Substitutions in a minibinder against a bacterial DinB-like protein

The target was a bacterial DinB-like domain-containing protein. Its binding site spanned several helices and neighbouring loops, where aromatic and aliphatic side chains lay alongside histidines and other polar residues.

Target sequence: MKNDTFYFTNELRQTVEDARASFGSLSNEQLNWKPAADSWSVAQCLDHLIRSNDEMNPVFEAKLAGAKNSFWESWSPLSGFFGGMLKNSLRSDRKKFKAPSEAIVPPSDIPLGIVDRFAVSQERVMAEIEKMAGLDWDKSVVTSPFMGLITYRLRDAHDIVVEHSKRHLRQAKRVMDSPSFPK

Starting minibinder, 65 residues: MTREELRRVARIGIDVAEEHPDIRDDPEVVTALIYAGIVAFYRGHSDDEIREKLREMVENYRALV

A model of the two together, with the target as the first chain:
């Protein structure tokens, strides 16, 4: 049964095109500009997405290598709940956290080339999704690499990557819309 | 797990949610913390370890969203 790989890879391709169109001509000063000390720059939003993909890709690779559902991943009702909860949180802008403090938090100064590195990172995820086309995305369950007590279906993991990418691109665009953004 | 253990673990999840005004009013996220606490209990963690893991979960959730 063919999973909906085109939908997810097309959504991720659009995030690359959007990032290039929106941020591709920004100077290093513009990319690293922060609206406040406890807020992220455009570059930090992109770097966060790269770091998040780096955490997720080994999870995808394990499933490609034949990893079976663990005991906790077999608690199917909880996995459905967790997947739904995260997708709802990522799709809504009603929660706007300001000062995250953990492992996927970007450094304050991001080196040149961040838009190209983001594109490479998204392309790697697209390739992973293509490779997983033969898996049962509704019966395969993963443990979140970000929250090790949280599980969700492999299909939800794909949705989460897409919605997470879109969320932080929206955040990055708001940085550019700040009245103080350097022109 | 006993009814008393469930109450105790659920309390820990609620207490962690109460530490964060931006989370405690979202019943879906509070429920996720309670469920995650139950998972941590079955992984064999003590009450203090569960609390620490749920606090870490909240920080990572905030970084993700």
């Amino acid at each position: 049964m063919k999973n909906d790989t085109f939908y997810f890879t097309n959504e991720l391709r659009q995030t690359v095109e959007d990032a290039r169109a929106s941020f591709g001509s920004l100077s290093n000063e513009q990319l690293n500009w922060k609206p406040a000390a406890d807020s992220w720059s455009v570059a930090q939003c992109l770097d966060h997405l790269i770091r998040s993909n780096d955490e997720m890709n080994p999870v995808f690779e394990a499933k490609l290598a034949g990893a079976k559902n663990s005991f906790w991943e077999s608690w199917s009702p909880l996995s459905g709940f967790f997947g739904g909860m995260l997708k709802n949180s990522l799709r809504s802008d009603r929660k706007k956290f300001k000062a995250p403090s953990e492992a996927i938090v970007p450094p304050s100064d991001i080196p040149l080339g961040i838009v190209d590195r983001f594109a490479v990172s998204q392309e790697r995820v697209m390739a992973e999704i293509e490779k997983m086309a033969g898996l049962d995305w509704d019966k395969s369950v993963v443990t979140s690499p970000f929250m090790g007590l949280i599980t969700y279906r492999l299909r939800d993991a794909h949705d989460i990557v897409v919605e997470h990418s879109k969320r932080h691109l929206r955040q990055a665009k708001r940085v550019m819309d700040s009245p103080s953004f350097p022109k | 797990m006993t009814r008393e253990e469930l109450r105790r673990v659920a309390r820990i999840g609620i207490d962690v949610a109460e530490e964060h005004p931006d989370i405690r009013d979202d019943p879906e996220v509070v429920t996720a913390l309670i469920y995650a606490g139950i998972v941590a209990f079955y992984r064999g963690h003590s009450d203090d370890e569960i609390r620490e893991k749920l606090r870490e979960m909240v920080e990572n959730y905030r970084a993700l969203v």

All structures and binding effects described here were predicted by computation, and none was measured.

In the starting model, binder helix 2 lay along target W72, L78, F81, F82 and L149. Binder helix 3 and the C-terminus reached toward target F97, F146, H48, H164 and H168. Each variant was made from the best design so far, called the template, and compared with it. All substitutions were in the binder.

V39L, in helix 2, was predicted to be neutral. Valine had only grazed target L78 and L149, whereas the longer leucine rested against W75, L78 and F82. The added hydrophobic contact brought no clear gain, and the starting design remained the template.

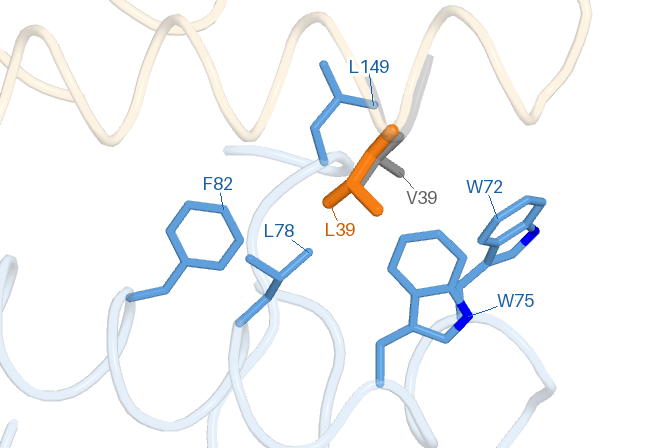
V39L with target W72, W75, L78, F82 and L149, showing the old side chain in gray, the new one in orange and target residues in blue. Throughout, dashed lines are the polar contacts of just the one model drawn; some don't hold up in repeat predictions, and the text doesn't count them.

A36V and R43M, made together in helix 2, were predicted to be strongly deleterious. Both original residues had touched target L149, and the arginine had also lain against W72 and hydrogen-bonded to the G148 backbone. The variant could not be placed reliably on the target and was dropped. Valine may have crowded a tight space, and methionine cannot replace the arginine's side-chain hydrogen bond, but the two effects were not separated.

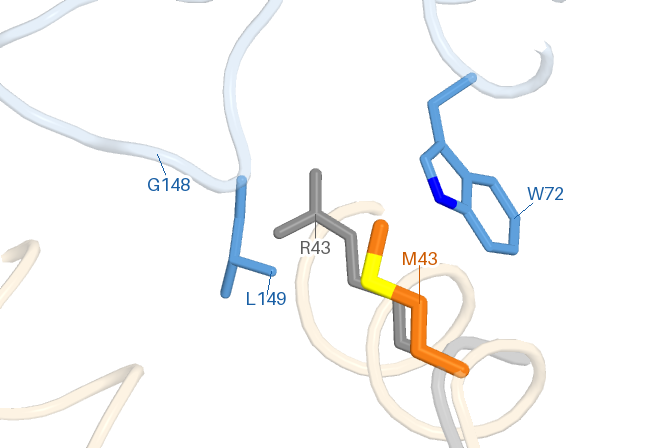
R43M, overlaid on the template's pose, with target W72, G148 and L149.

For R62K, in helix 3, the predicted effect was beneficial. Lysine kept the positive charge in a smaller group and leaned on target F97 as arginine had, so the contacts did not explain the gain. This variant became the template.

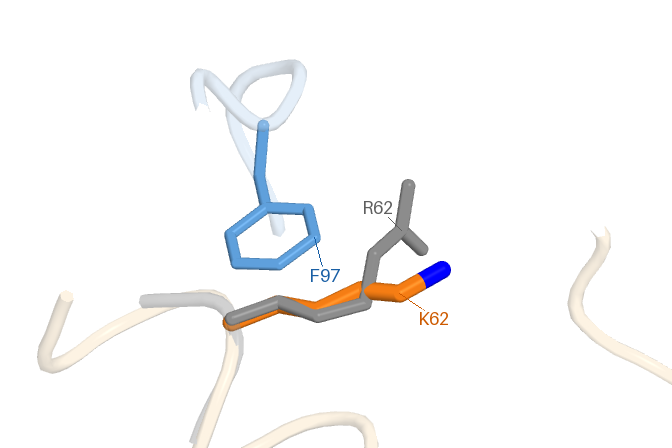
R62K beside target F97.

The pair T31K in helix 2 and N60M in helix 3 was predicted to be beneficial. Binder position 31 touched target F81 before and after. At position 60, asparagine had contacted target F146 and hydrogen-bonded to its backbone, while methionine gave up that bond and spread across E102, I104, F146 and M147. Binder E59 also came close to the like charge of target E102. The broader nonpolar contact may have outweighed these costs, although neither substitution was tested alone. Both were carried forward.

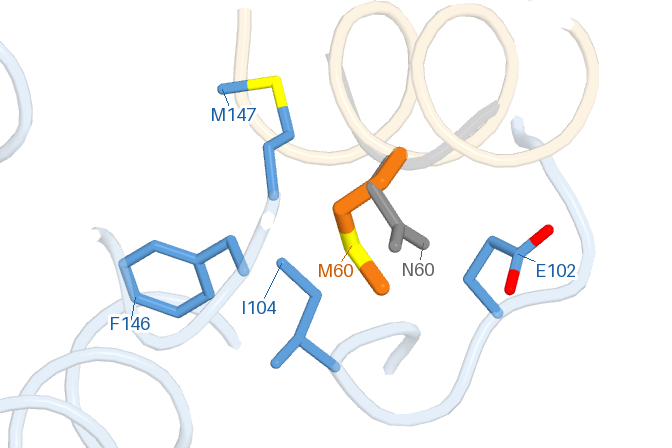
N60M among target E102, I104, F146 and M147.

E59L, in helix 3, came out neutral in the prediction. Leucine stayed against target E102 and removed the pairing of negative charges. Elsewhere, binder E28 lost its contact with target F81 and its hydrogen bond to N88, and binder A32 parted from target M85. These losses may have offset any electrostatic relief. The template kept E59.

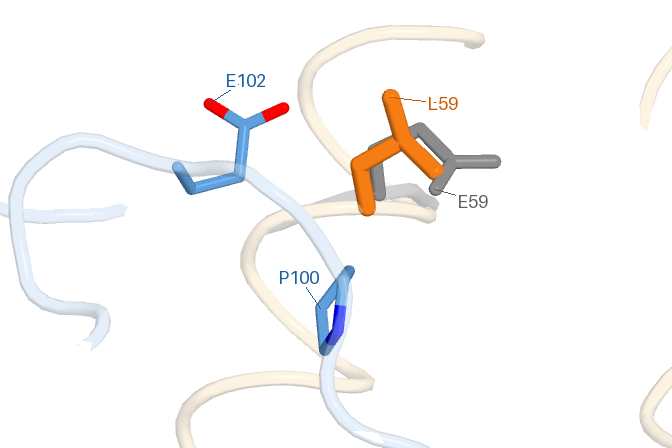
E59L with target P100 and E102.

Near the end of helix 3, A63F was predicted to be deleterious. Alanine had sat against target P100, E102 and I104. Phenylalanine retained P100 and I104 and reached W40 and H48, but both it and binder M60 lost touch with target E102. Binder E28 also left target F81, while the like-charge approach at binder E59 disappeared. The ring may have fitted only by shifting other parts of the interface, and it was not kept.

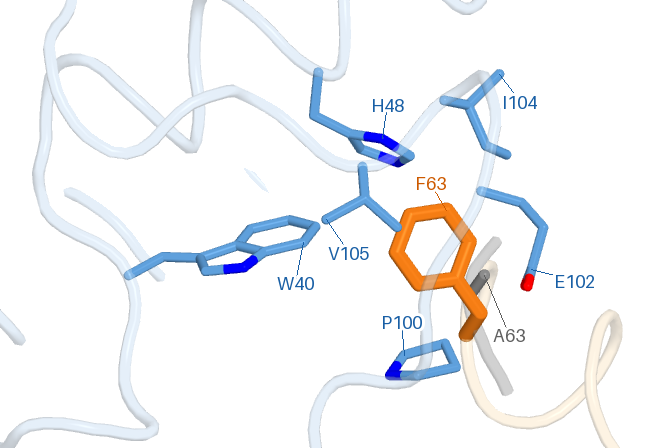
A63F with target W40, H48, P100, E102 and I104.

Y42F, in helix 2, was predicted to be neutral. Either ring lay against target W72 and W75, suggesting that the hydroxyl added little there. Binder E28 lost contact with target F81 and M85, and binder E59 no longer approached the charge of target E102, with no clear net effect. Tyrosine stayed in the template.

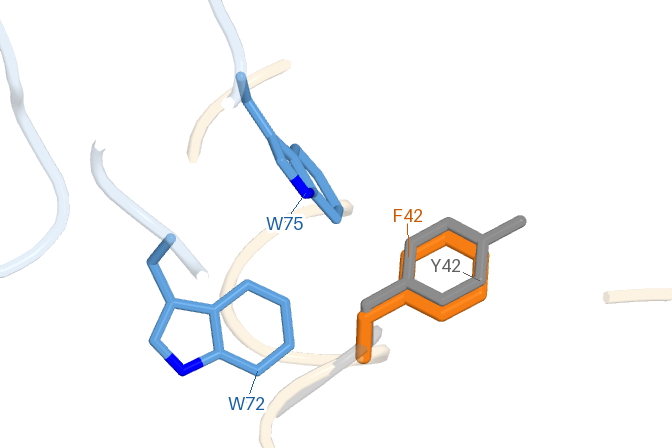
Y42F beside target W72 and W75.

The prediction for V39R, in helix 2, was strongly deleterious. In this template valine touched target W75, and with arginine no dependable model of the complex emerged. Since leucine had been tolerated, the likelier problem was a long, charged side chain in largely hydrophobic surroundings. V39 was retained.

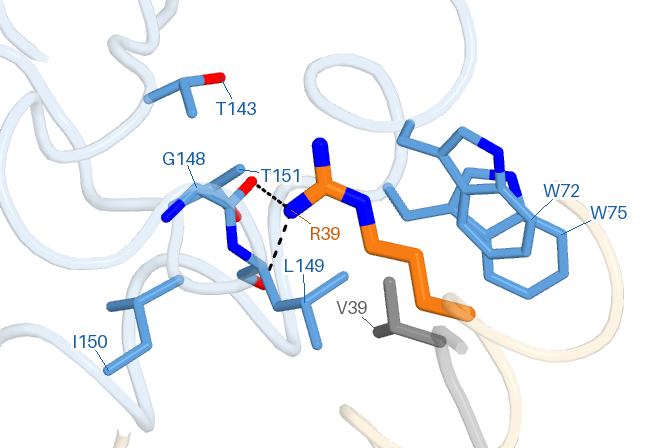
V39R with target W72, W75, G148, L149 and I150.

A36I in helix 2, combined with L64T in helix 3, was predicted to be strongly deleterious. Alanine had contacted target L149. Leucine had nestled against target I104, F146 and H164, with its backbone hydrogen-bonded to H164 and H168. The variant's placement was uncertain, and it was set aside. Isoleucine may have been too bulky, or threonine too short and polar. Both variants that enlarged binder A36 fared badly, but each carried a second substitution that could have been responsible.

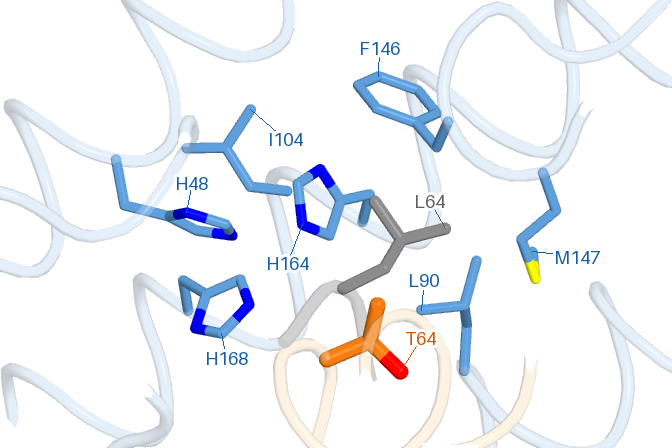
L64T, overlaid on the template's pose, with target I104, F146, H164 and H168.

Together, V29I in helix 2 and Y61N in helix 3 had a strongly deleterious predicted effect. Valine had made only glancing contact with target M85 and S89. Tyrosine had lain against target L86, S89 and F97 and hydrogen-bonded to S89. No trustworthy bound arrangement was found for the variant. Loss of the large ring seemed the more plausible cause, though crowding by isoleucine could not be excluded. Neither substitution was kept.

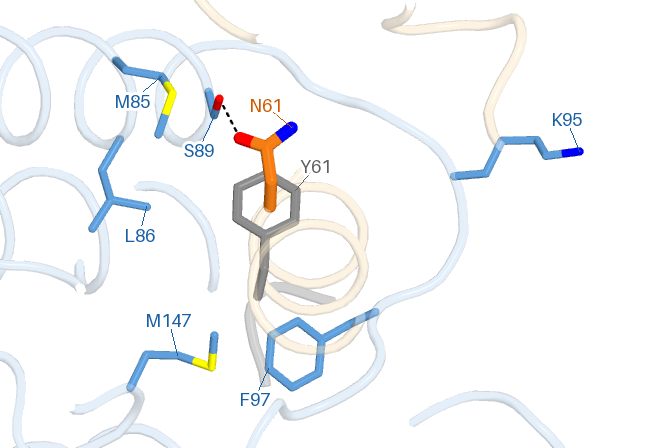
Y61N with target L86, S89, F97 and M147.

In helix 2, E28L was predicted to be neutral. Glutamate had contacted target F81 and M85 and hydrogen-bonded to N88, while leucine merely brushed these residues. The glutamate's interactions therefore appeared dispensable, and the template was left unchanged.

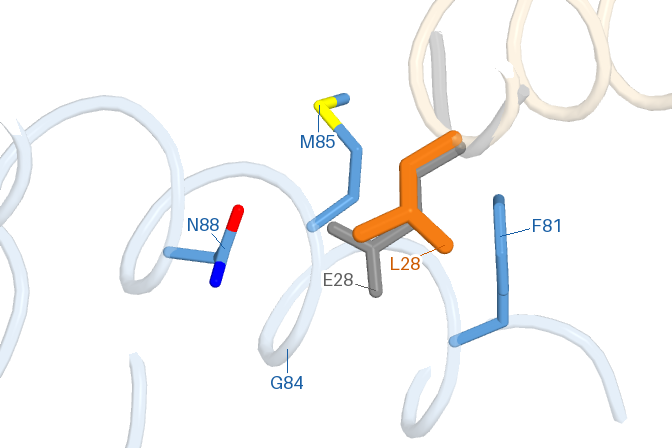
E28L with target F81, G84, M85 and N88.

At the same position, E28R was predicted to be deleterious. Arginine touched target N88 without the hydrogen bond and lost F81 and M85. Binder D26 also separated from target K95, although the like-charge approach at binder E59 was relieved. Because leucine had given up similar local contacts without penalty, the positive charge may have been the difficulty, in a region that included target R94 and K95. E28 was retained.

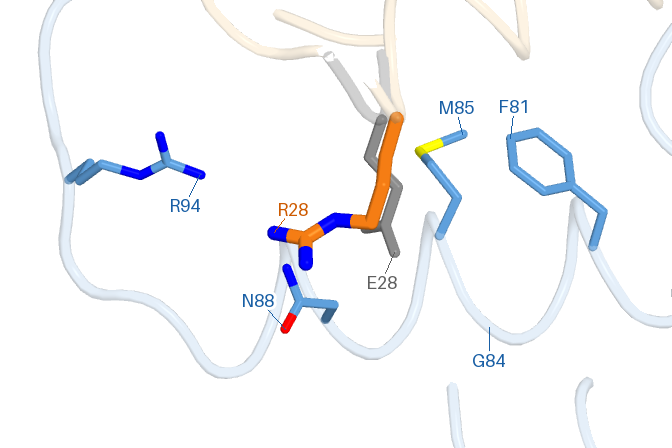
E28R with target F81, M85, N88 and R94.

L64F, at the end of helix 3, was predicted to be beneficial. Phenylalanine preserved leucine's contacts with target I104, F146 and H164 and the backbone hydrogen bonds to H164 and H168, and it extended to L90 and I160. Binder Y61 also gained contact with target M147. The larger ring probably filled this hydrophobic pocket more completely without displacing the backbone. The variant became the template.

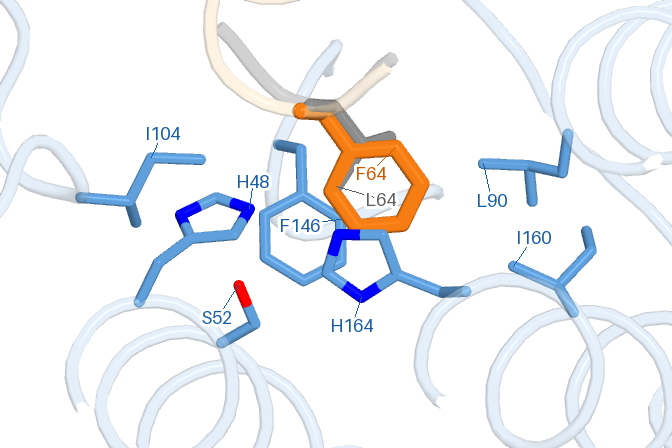
L64F among target L90, I104, F146, I160 and H164.

One residue earlier, A63W had a beneficial predicted effect. Tryptophan kept alanine's contacts with target P100 and I104, left E102, and added H48 and F146. Its backbone hydrogen-bonded to target H48, and its side chain to the backbone of I104. Binder M60 lost contact with target E102 and M147, and binder F64 with target I104. The indole NH supplies a donor that phenylalanine lacks, which could explain why A63F had fared differently, although that variant was made before F64 was present. W63 was carried forward.

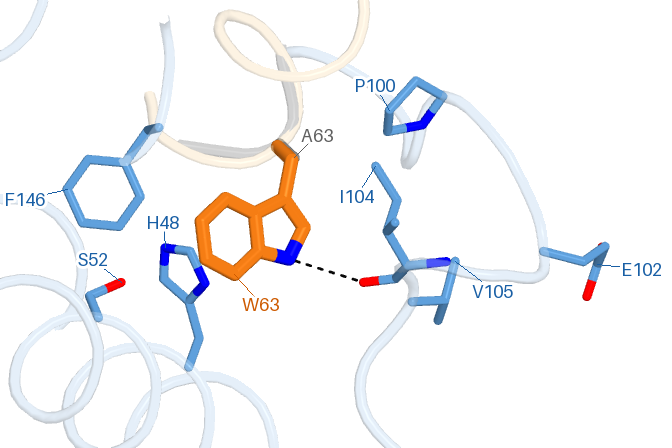
A63W with target H48, P100, E102, I104 and F146.

F64D was predicted to be strongly deleterious. At the end of helix 3, the ring had sat among target L90, F146, I160 and H164, with backbone hydrogen bonds to H48, H164 and H168. With aspartate, the binder had no well-defined position on the target. A short, charged side chain would be expected to leave the pocket unfilled and be costly to bury. The template kept F64.

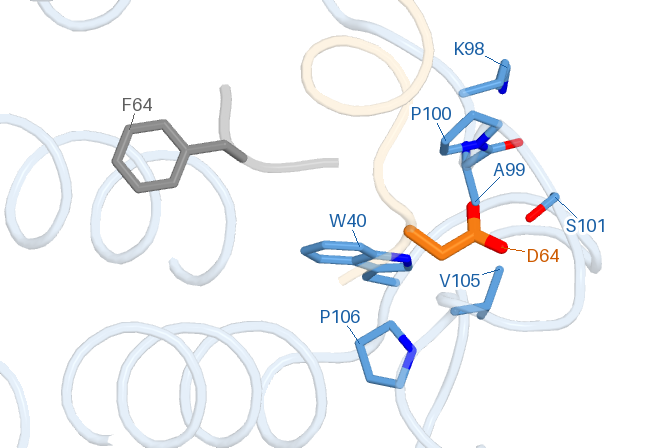
F64D, overlaid on the template's pose, with target W40, K98, P100, S101 and V105.

With F64Y, the prediction was neutral. Tyrosine maintained the phenylalanine's contacts and backbone hydrogen bonds and also reached target L86. The pocket seemed to accommodate the hydroxyl without gaining from it, so phenylalanine remained.

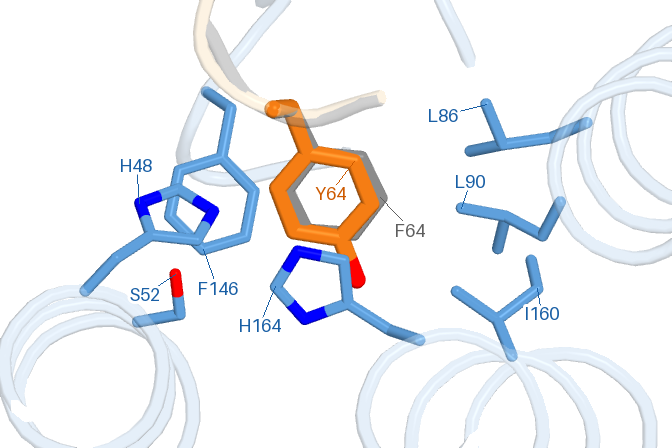
F64Y among target H48, L86, L90, F146, I160 and H164.

K62L, in helix 3, was predicted to be strongly deleterious. Lysine had rested on target F97 and P100, and the leucine variant gave no reliable complex. Those nonpolar contacts did not account for so large a loss. Since arginine and lysine both supported a modelled interface, the position may suit a long, flexible chain with a charged tip. K62 was kept.

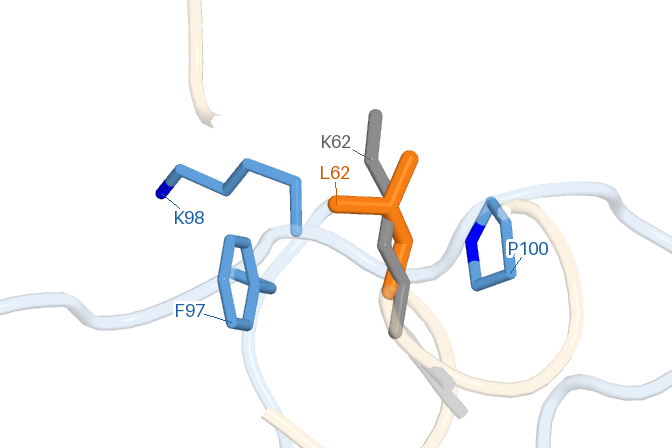
K62L, overlaid on the template's pose, with target F97, K98 and P100.

In the loop before helix 2, D26Y had a strongly deleterious predicted effect. Aspartate had touched target K95, with which it formed a salt bridge in the starting model. The tyrosine variant could not be positioned with confidence and was discarded. Loss of the complementary charge or disturbance of the binder loop by a bulky ring could each have contributed.

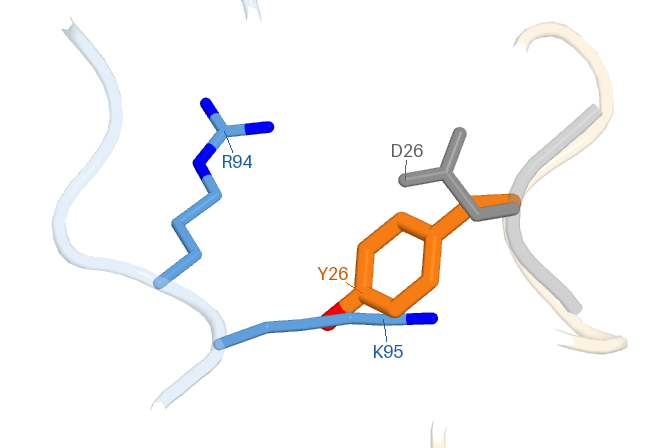
D26Y, overlaid on the template's pose, with target R94 and K95.

The best design overall was the template produced by A63W, which carried T31K, N60M, R62K, A63W and L64F. It was predicted to be far better than the starting design, and its interface was modelled with confidence.

Final sequence: MTREELRRVARIGIDVAEEHPDIRDDPEVVKALIYAGIVAFYRGHSDDEIREKLREMVEMYKWFV

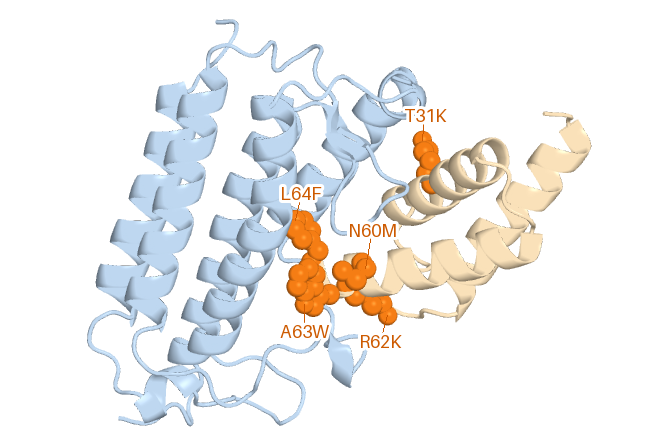
The final complex, with the target in pale blue, the binder in pale orange and the side chains that differ from the start as orange spheres.

Taken together, the predictions favored a binder with large aromatic residues at the end of helix 3. Position 64 preferred phenylalanine or tyrosine among target L90, F146 and I160, with its backbone bonded to the target histidines. Position 63 preferred tryptophan, which combined ring contacts with a hydrogen bond to the target I104 backbone. Nearby, binder Y61 and K62 lay against target F97, and the backbone of binder V65 bonded to target R167. Binder M60 and K31 were supported only as a pair.

Along helix 2, the favored design covered the target's hydrophobic surface with alanines at 32, 36 and 40 and aromatic rings at 35 and 42, while binder R43 bonded to the target G148 backbone. Leucine at binder position 28, 39 or 59 made little difference. The predictions argued against arginine at 28 or 39, tyrosine in place of D26, leucine at 62, phenylalanine at 63 and aspartate at 64. On the less certain evidence of paired substitutions, they also favored keeping position 36 small, retaining R43 and Y61, and avoiding threonine at 64.